# Side-chain changes in a nanobody designed against a Burkholderiales cupin

The nanobody covers a patch of strands and loops on a cupin domain-containing protein from Burkholderiales, where nonpolar side chains lie among acidic and basic ones. All structures and binding outcomes described here are computed, and none comes from an experiment.

Target sequence: MAQKHLEPGTKMNLSPLGIALGAARTTAVVKGRQLEVVRIVLLAGKRMKEHHVPGEMTVHCLEGCIEFQTPQTLHVLEPGDFVHLEAAAPHALHALKDSSALVTIVIGSV

Starting nanobody: QVQLVESGGGLVQAEGSLRLSCLVSGDIDDIGVMGWYRQAPGKQREFVARITTLGTPNYADSVRGRFTISKDNSKKTLYLQMGSLQPEDTAVYYCRLIVRGDYWGQGTQVTVSS

Computed backbone of the complex, before any changes:
Amino acid sequence: MAQKHLEPGTKMNLSPLGIALGAARTTAVVKGRQLEVVRIVLLAGKRMKEHHVPGEMTVHCLEGCIEFQTPQTLHVLEPGDFVHLEAAAPHALHALKDSSALVTIVIGSV
Amino acid sequence: QVQLVESGGGLVQAEGSLRLSCLVSGDIDDIGVMGWYRQAPGKQREFVARITTLGTPNYADSVRGRFTISKDNSKKTLYLQMGSLQPEDTAVYYCRLIVRGDYWGQGTQVTVSS
Repeated sequence: MAQKHLEPGTKMNLSPLGIALGAARTTAVVKGRQLEVVRIVLLAGKRMKEHHVPGEMTVHCLEGCIEFQTPQTLHVLEPGDFVHLEAAAPHALHALKDSSALVTIVIGSV
Repeated sequence: QVQLVESGGGLVQAEGSLRLSCLVSGDIDDIGVMGWYRQAPGKQREFVARITTLGTPNYADSVRGRFTISKDNSKKTLYLQMGSLQPEDTAVYYCRLIVRGDYWGQGTQVTVSS
């Protein structure tokens, strides 16, 4: 069953999941006309192989520790770290600890 | 069961060099991200240098060009080569390991005299 997305003009708490993280899974938070926001969950050892998305994106680490590979460098993201990627930039992820991050993706124009 | 033991600290004059080592021991098969942090008296612990699982180093701006981080996976040892040391580098230096957990050493004192 799909989770309800956040309605425009309303709020949602996106604090770290803490002890609930181990049973959590990736969920879409916002699915708008121009952007999508997803909380990704990667448990320790999990990898997302190199890929890209058409639009610009950001990644905001909420909890845990994620190695984040870009063409320029391999970043280590800890809680509070934030990365912006240009459209179609290749990236890969490797969770060193149980982690969650908030990902915003541009998906369209007007 | 994982322990990190730092060594190589001591007293050195300004512009001098030191090499820190951090031995990882215990029941662990691979080495994840490792790094060095430091804490001067009255200050918060701050990032110094980090080396990723694949060996990519990152440095704090205050040490870039003067310090070199490296690791030897076969010896499970992390190194910090510190050159051009200044009194502002005086601190307790801590080794950190992140792999399915978060592990810290007890620290080694580095004192740089003017």

Numbering is sequential along each chain, not by an antibody scheme. At the outset, the binder's CDR2 meets the target's strand residues Glu67, Leu74 and Val76, while CDR3 meets its loop residues Cys65, Glu78, Leu96 and Lys97. CDR1 reaches both groups. Every mutation is made in the nanobody and compared with the current lead, initially the starting design.

## Trial 1

Thr52 to Tyr alters a CDR2 residue that packs against the target's Leu74. The mutation is predicted to be deleterious. No reliable bound arrangement emerges, perhaps because the aromatic ring needs more room than the site offers.

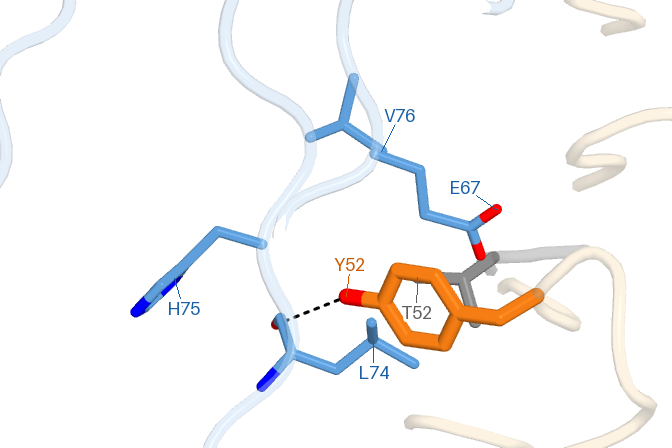
Thr52 to Tyr, with the old side chain in gray, the new one in orange and the target's Glu67, Leu74, His75 and Val76 in blue. Dashes in these pictures mark polar contacts in a single prediction; the text goes by what most predictions agree on, which may be fewer bonds.

## Trial 2

Asn58 to Lys, in CDR2, is paired with Arg100 to Lys, in CDR3. Asn58 has no persistent target contact, while Arg100 forms a backbone-to-backbone hydrogen bond with the target's Leu96. The pair is predicted to be neutral and is not adopted.

Lys58 finds no partner either. Lys100 keeps the hydrogen bond, which needs no particular side chain, and packs against the target's Ala44. Elsewhere, the binder's Arg50 loses its salt bridge to the target's Glu78.

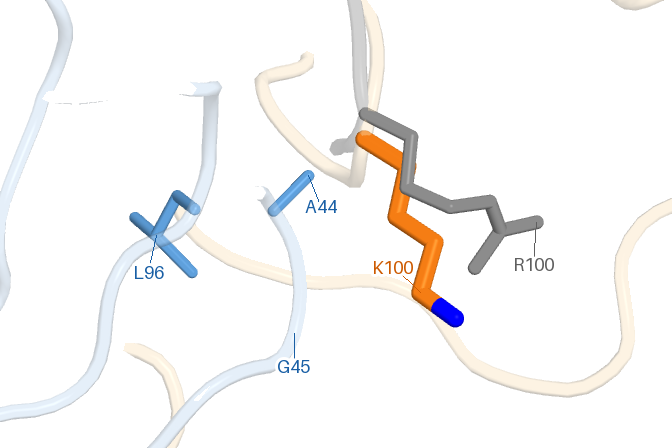
Arg100 to Lys beside the target's Ala44, Gly45 and Leu96.

## Trial 3

Asp102 to Leu replaces a CDR3 residue that rests against the target's Lys97 and forms a salt bridge with it. The variant underperforms in silico, and its placement is uncertain. Leucine cannot pair with the lysine's positive charge, which probably explains the loss.

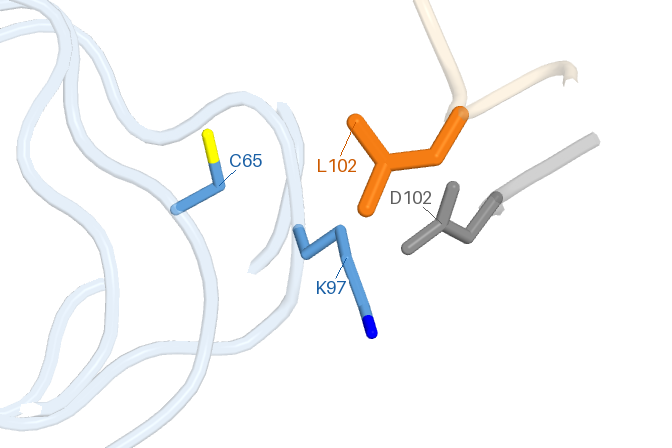
Asp102 to Leu with the target's Cys65 and Lys97.

## Trial 4

Asn58 to Gln lengthens an unengaged side chain, and Ile98 to Val shortens a CDR3 residue lying against the target's Cys65, Leu96 and Lys97. Together they are predicted to boost binding, and both enter the current lead.

Gln58 hydrogen-bonds to the backbone of the target's Leu74, plausibly thanks to its extra reach. Val98 keeps isoleucine's partners, while the binder's Val33 loses touch with the target's Val76. The new bond may explain the gain, but this trial does not separate the mutations.

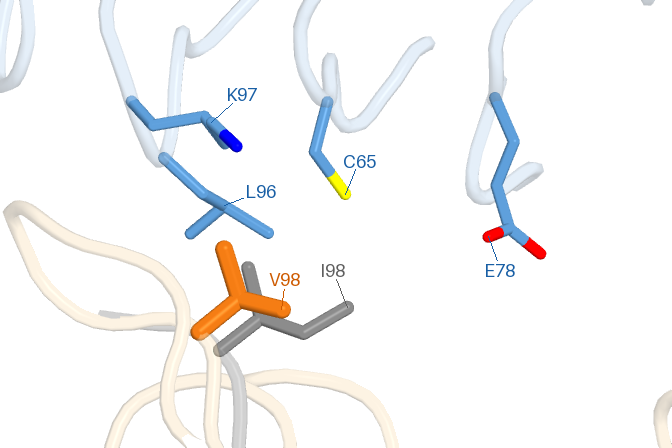
Ile98 to Val among the target's Cys65, Glu78, Leu96 and Lys97.

## Trial 5

Leu54 to Ser removes a nonpolar CDR2 side chain that leans on the target's Leu74. The predicted effect is neutral, so leucine stays. Ser54 only grazes Leu74, and the binder's Arg100 gains contact with the target's Ala44. The leucine's packing appears dispensable, or else is compensated.

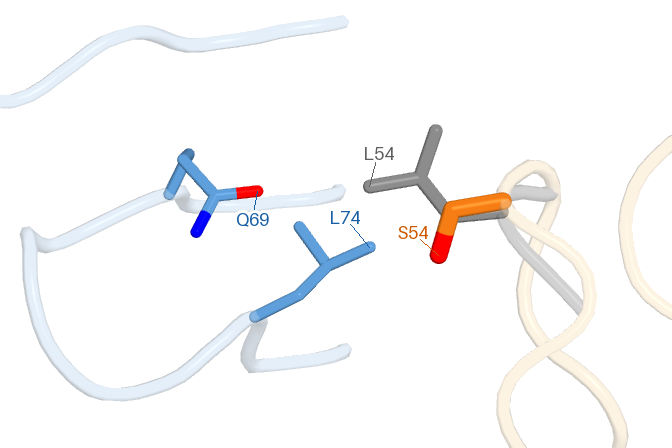
Leu54 to Ser near the target's Gln69 and Leu74.

## Trial 6

Thr53 to His accompanies Asp102 to Gln. Thr53, in CDR2, packs against the target's Glu67 and hydrogen-bonds to it through both backbone and side chain, while Asp102 pairs with the target's Lys97. The variant is predicted to bind far more weakly.

The complex cannot be modelled with confidence. Histidine may be too bulky to preserve the bonds to Glu67, and glutamine lacks aspartate's charge, so either could be responsible.

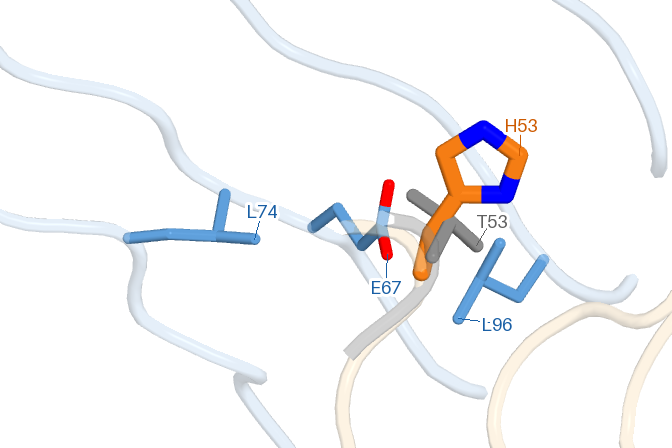
Thr53 to His with the target's Glu67, Leu74 and Leu96.

## Trial 7

Val33 to Leu enlarges a CDR1 residue touching the target's Glu67 and Leu96. This is predicted to be beneficial and is carried forward.

Leu33 sits against the target's Val76 and Leu96, and the binder's Thr53 now also packs against Leu96. Trading an acidic neighbour for a nonpolar one likely suits leucine, which is long enough to span both hydrophobic residues.

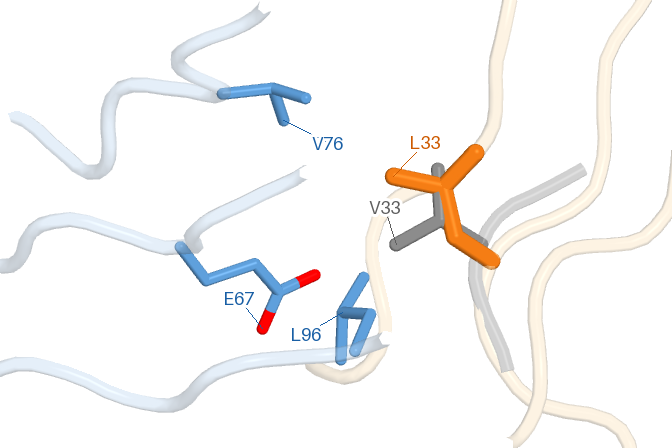
Val33 to Leu among the target's Glu67, Val76 and Leu96.

## Trial 8

Arg96 to Met and Val99 to Ile both alter CDR3. Arg96 forms a salt bridge with the target's Glu78, although it also lies near the like-charged Lys97, and Val99 just brushes the target's Leu96. The pair underperforms severely in silico.

No dependable binding geometry is found. Losing the salt bridge seems a likelier cause than the conservative change at position 99, though neither is tested alone here.

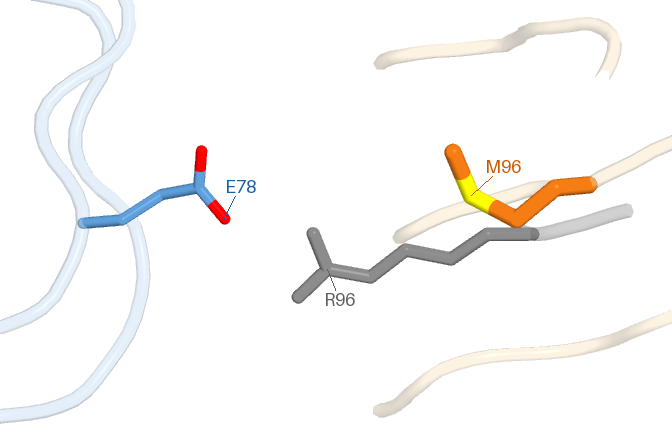
Arg96 to Met beside the target's Glu78.

## Trial 9

Val98 to Ile restores the original residue against the target's Cys65, Leu96 and Lys97. Predicted binding is essentially unchanged, and valine is kept.

Isoleucine meets the same partners, while the binder's Tyr37 loses a hydrogen bond, and Arg50 a salt bridge, to the target's Glu78. Either branched side chain seems to fit, which points to Gln58 as the source of the gain in Trial 4.

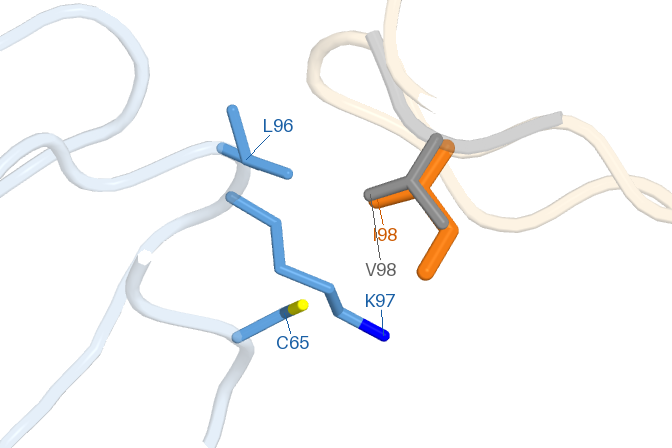
Val98 to Ile with the target's Cys65, Leu96 and Lys97.

## Trial 10

Leu54 to Trp adds bulk at a contact with the target's Leu74, and Val98 to Glu puts a charge against its Cys65, Leu96 and Lys97. The combination is predicted to be strongly deleterious.

The binder has no well-defined placement. Glutamate may be poorly accommodated in a largely nonpolar contact despite the nearby lysine, and tryptophan may crowd the strand.

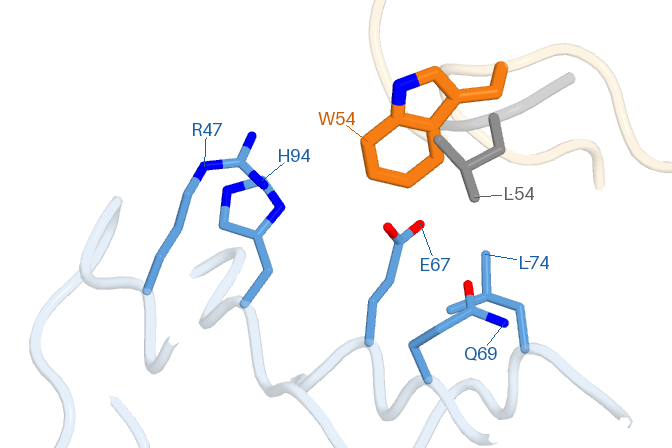
Leu54 to Trp, overlaid on the earlier design's pose, with the target's Arg47, Glu67, Gln69, Leu74 and His94.

## Trial 11

Thr53 to Ser and Thr56 to Ile both fall in CDR2. Thr53 hydrogen-bonds to the target's Glu67 and packs against it and Leu96, whereas Thr56 has no lasting contact. The variant is predicted to bind more tightly and becomes the current lead.

Ser53 gives up the packing but keeps the hydrogen bonds, and Ile56 settles against the target's Leu74. The added hydrophobic contact is a plausible source of the gain, though the two effects are not separated.

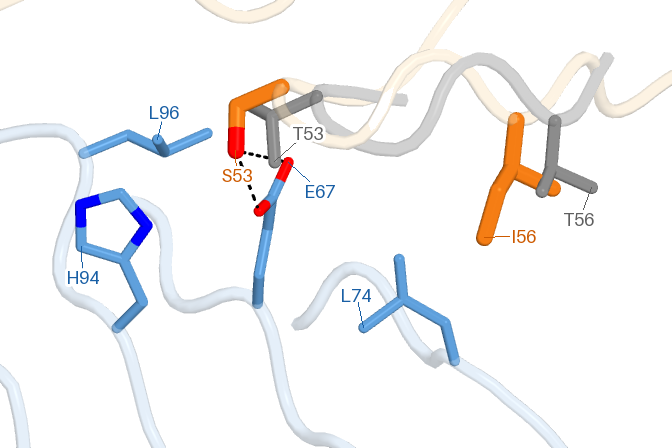
Thr53 to Ser and Thr56 to Ile with the target's Glu67, Leu74, His94 and Leu96.

## Trial 12

Thr52 to Arg puts a long, charged side chain where threonine meets the target's Leu74. It is predicted to diminish binding sharply, leaving no credible model of the complex. As with tyrosine, the likely problem is a large residue in a confined space.

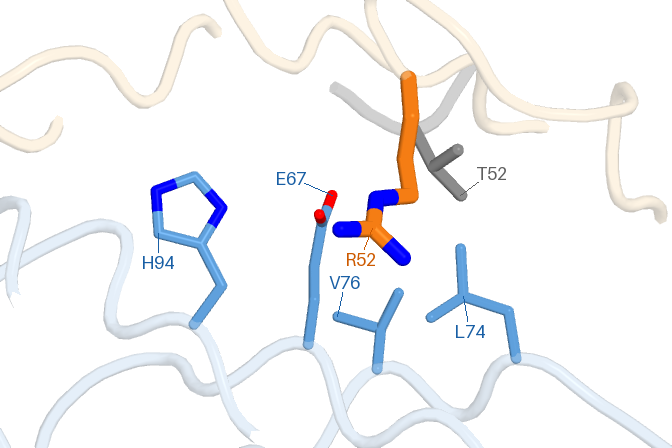
Thr52 to Arg, overlaid on the earlier design's pose, with the target's Glu67, Leu74, Val76 and His94.

## Trial 13

Arg96 to Glu reverses the charge of the residue paired with the target's Glu78. The prediction is strongly deleterious, and the binding mode is unresolved. Repulsion between two carboxylates presumably replaces the salt bridge.

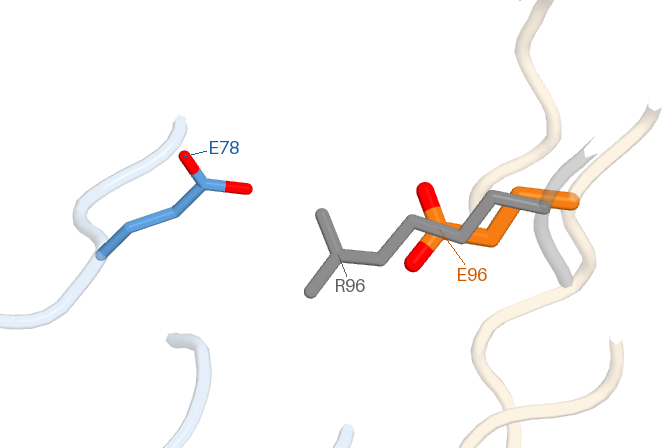
Arg96 to Glu beside the target's Glu78.

## Trial 14

Arg96 to Tyr and Asp102 to Thr replace the salt-bridge partners of the target's Glu78 and Lys97, respectively. This variant is predicted to bind more weakly.

Tyr96 makes no consistent contact, while Thr102 hydrogen-bonds to Lys97. That bond may help preserve the bound arrangement, but it apparently cannot make up for the lost charge pairs.

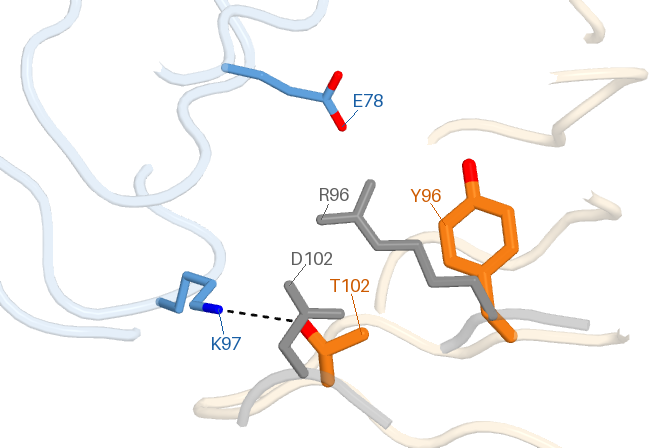
Asp102 to Thr and Arg96 to Tyr with the target's Glu78 and Lys97.

## Trial 15

Leu54 to Ser returns, now with Gly101 to Ser in CDR3. Leu54 packs against the target's Leu74, and Gly101 has no regular partner. The pair outperforms the current lead in silico, and both are retained.

Ser54 skims the target's Glu67 and Leu74, and Ser101 skims its Lys97. These light contacts do not explain the gain. Ser54 alone was neutral, hinting at Ser101, but that comparison predates Leu33, Ser53 and Ile56.

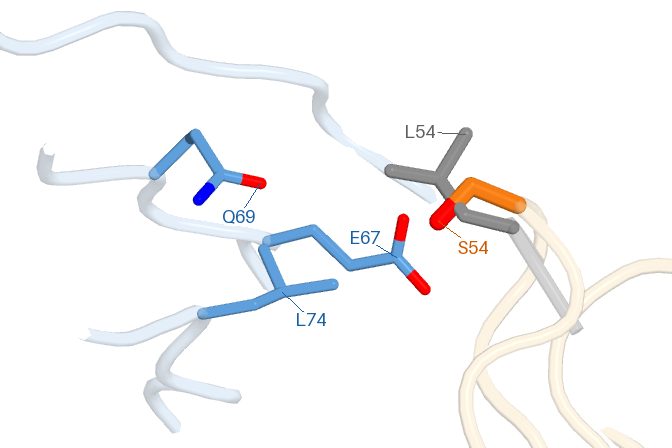
Leu54 to Ser near the target's Glu67, Gln69 and Leu74.

## Trial 16

Met34 to Leu, in CDR1, is combined with Val99 to Leu. Met34 has no stable target contact, and Val99 only lightly touches the target's Leu96. The mutations are jointly predicted to be beneficial and join the current lead.

Both leucines engage the target as little as their predecessors did, so the contacts offer no explanation. Better packing within the nanobody is one possibility.

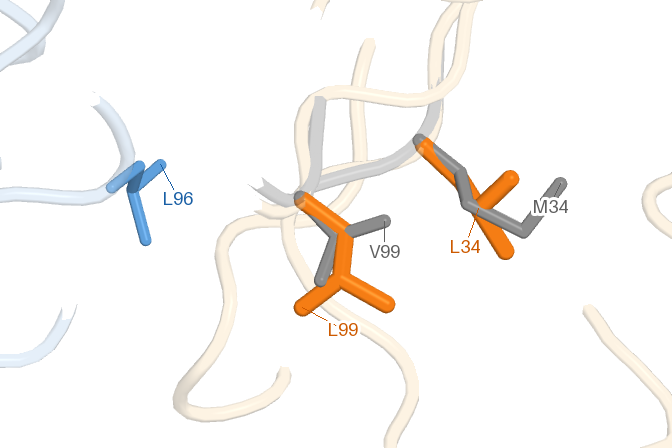
Val99 to Leu and Met34 to Leu, shown with the target's Leu96.

## Trial 17

Thr52 to Ser removes a methyl group at the contact with the target's Leu74, and Asp102 to Asn neutralises the partner of its Lys97. Together they are predicted to diminish binding greatly.

Ser52 makes only glancing contact with the target's Glu67 and Leu74, as does Asn102 with Lys97. Both changes preserve much of the original shape, suggesting that the methyl group, the charge or both matter.

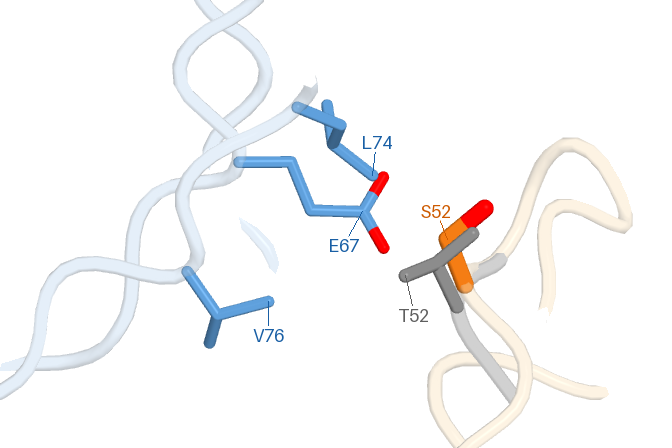
Thr52 to Ser with the target's Glu67, Leu74 and Val76.

## Trial 18

Arg96 to Gly deletes a side chain that pairs with the target's Glu78 and lies close to its Lys97. The variant underperforms by a wide margin in silico and yields no trustworthy complex. Any relief of repulsion from Lys97 is apparently outweighed by the lost salt bridge, and glycine may also loosen CDR3.

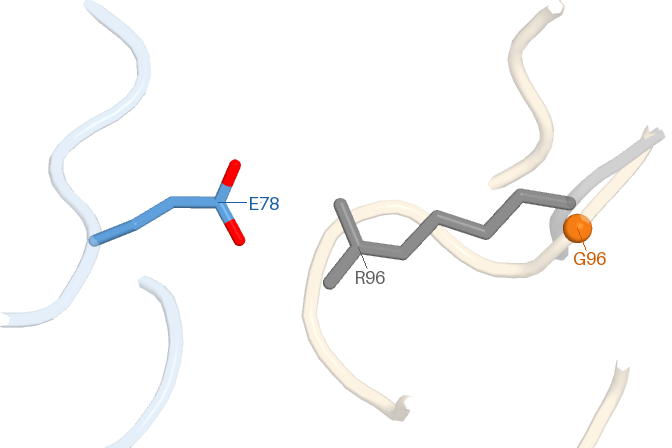
Arg96 to Gly, overlaid on the earlier design's pose, with the target's Glu78.

## The resulting design and what the target favors

The best design overall comes from Trial 16: QVQLVESGGGLVQAEGSLRLSCLVSGDIDDIGLLGWYRQAPGKQREFVARITSSGIPQYADSVRGRFTISKDNSKKTLYLQMGSLQPEDTAVYYCRLVLRSDYWGQGTQVTVSS

It carries Leu33, Leu34, Ser53, Ser54, Ile56, Gln58, Val98, Leu99 and Ser101. It is predicted to bind far more tightly than the starting nanobody, with a confidently modelled interface.

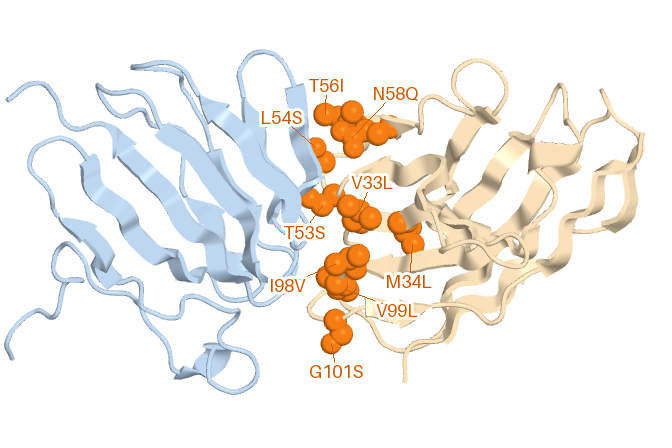
The final complex, with the target in pale blue, the binder in pale orange and the side chains that differ from the start as orange spheres.

The predictions favor complementary charges from the binder's CDR3: Arg96 against the target's Glu78 and Asp102 against its Lys97. Every variant replacing either fares worse in silico, including single mutations at each position.

On the target's nonpolar surface, they favor moderately sized side chains. The binder's Leu33 spans the target's Val76 and Leu96, with the binder's Arg50 also resting on Val76. The binder's Thr52 and Ile56 cover the target's Leu74, and valine or isoleucine at binder position 98 meets the target's Cys65, Leu96 and Lys97.

Hydrogen bonds complete the modelled interface. A small hydroxyl-bearing residue suits binder position 53, where serine bonds to the target's Glu67 and His94. The binder's Gln58 reaches the backbone of the target's Leu74, and the main chain at binder position 100 pairs with that of the target's Leu96, whether it bears arginine or lysine.

The predictions argue against large residues at binder position 52 and against removing the charge at 96 or 102. Histidine at 53, tryptophan at 54, glutamate at 98 and serine at 52 also warrant caution, although each appears only alongside another mutation.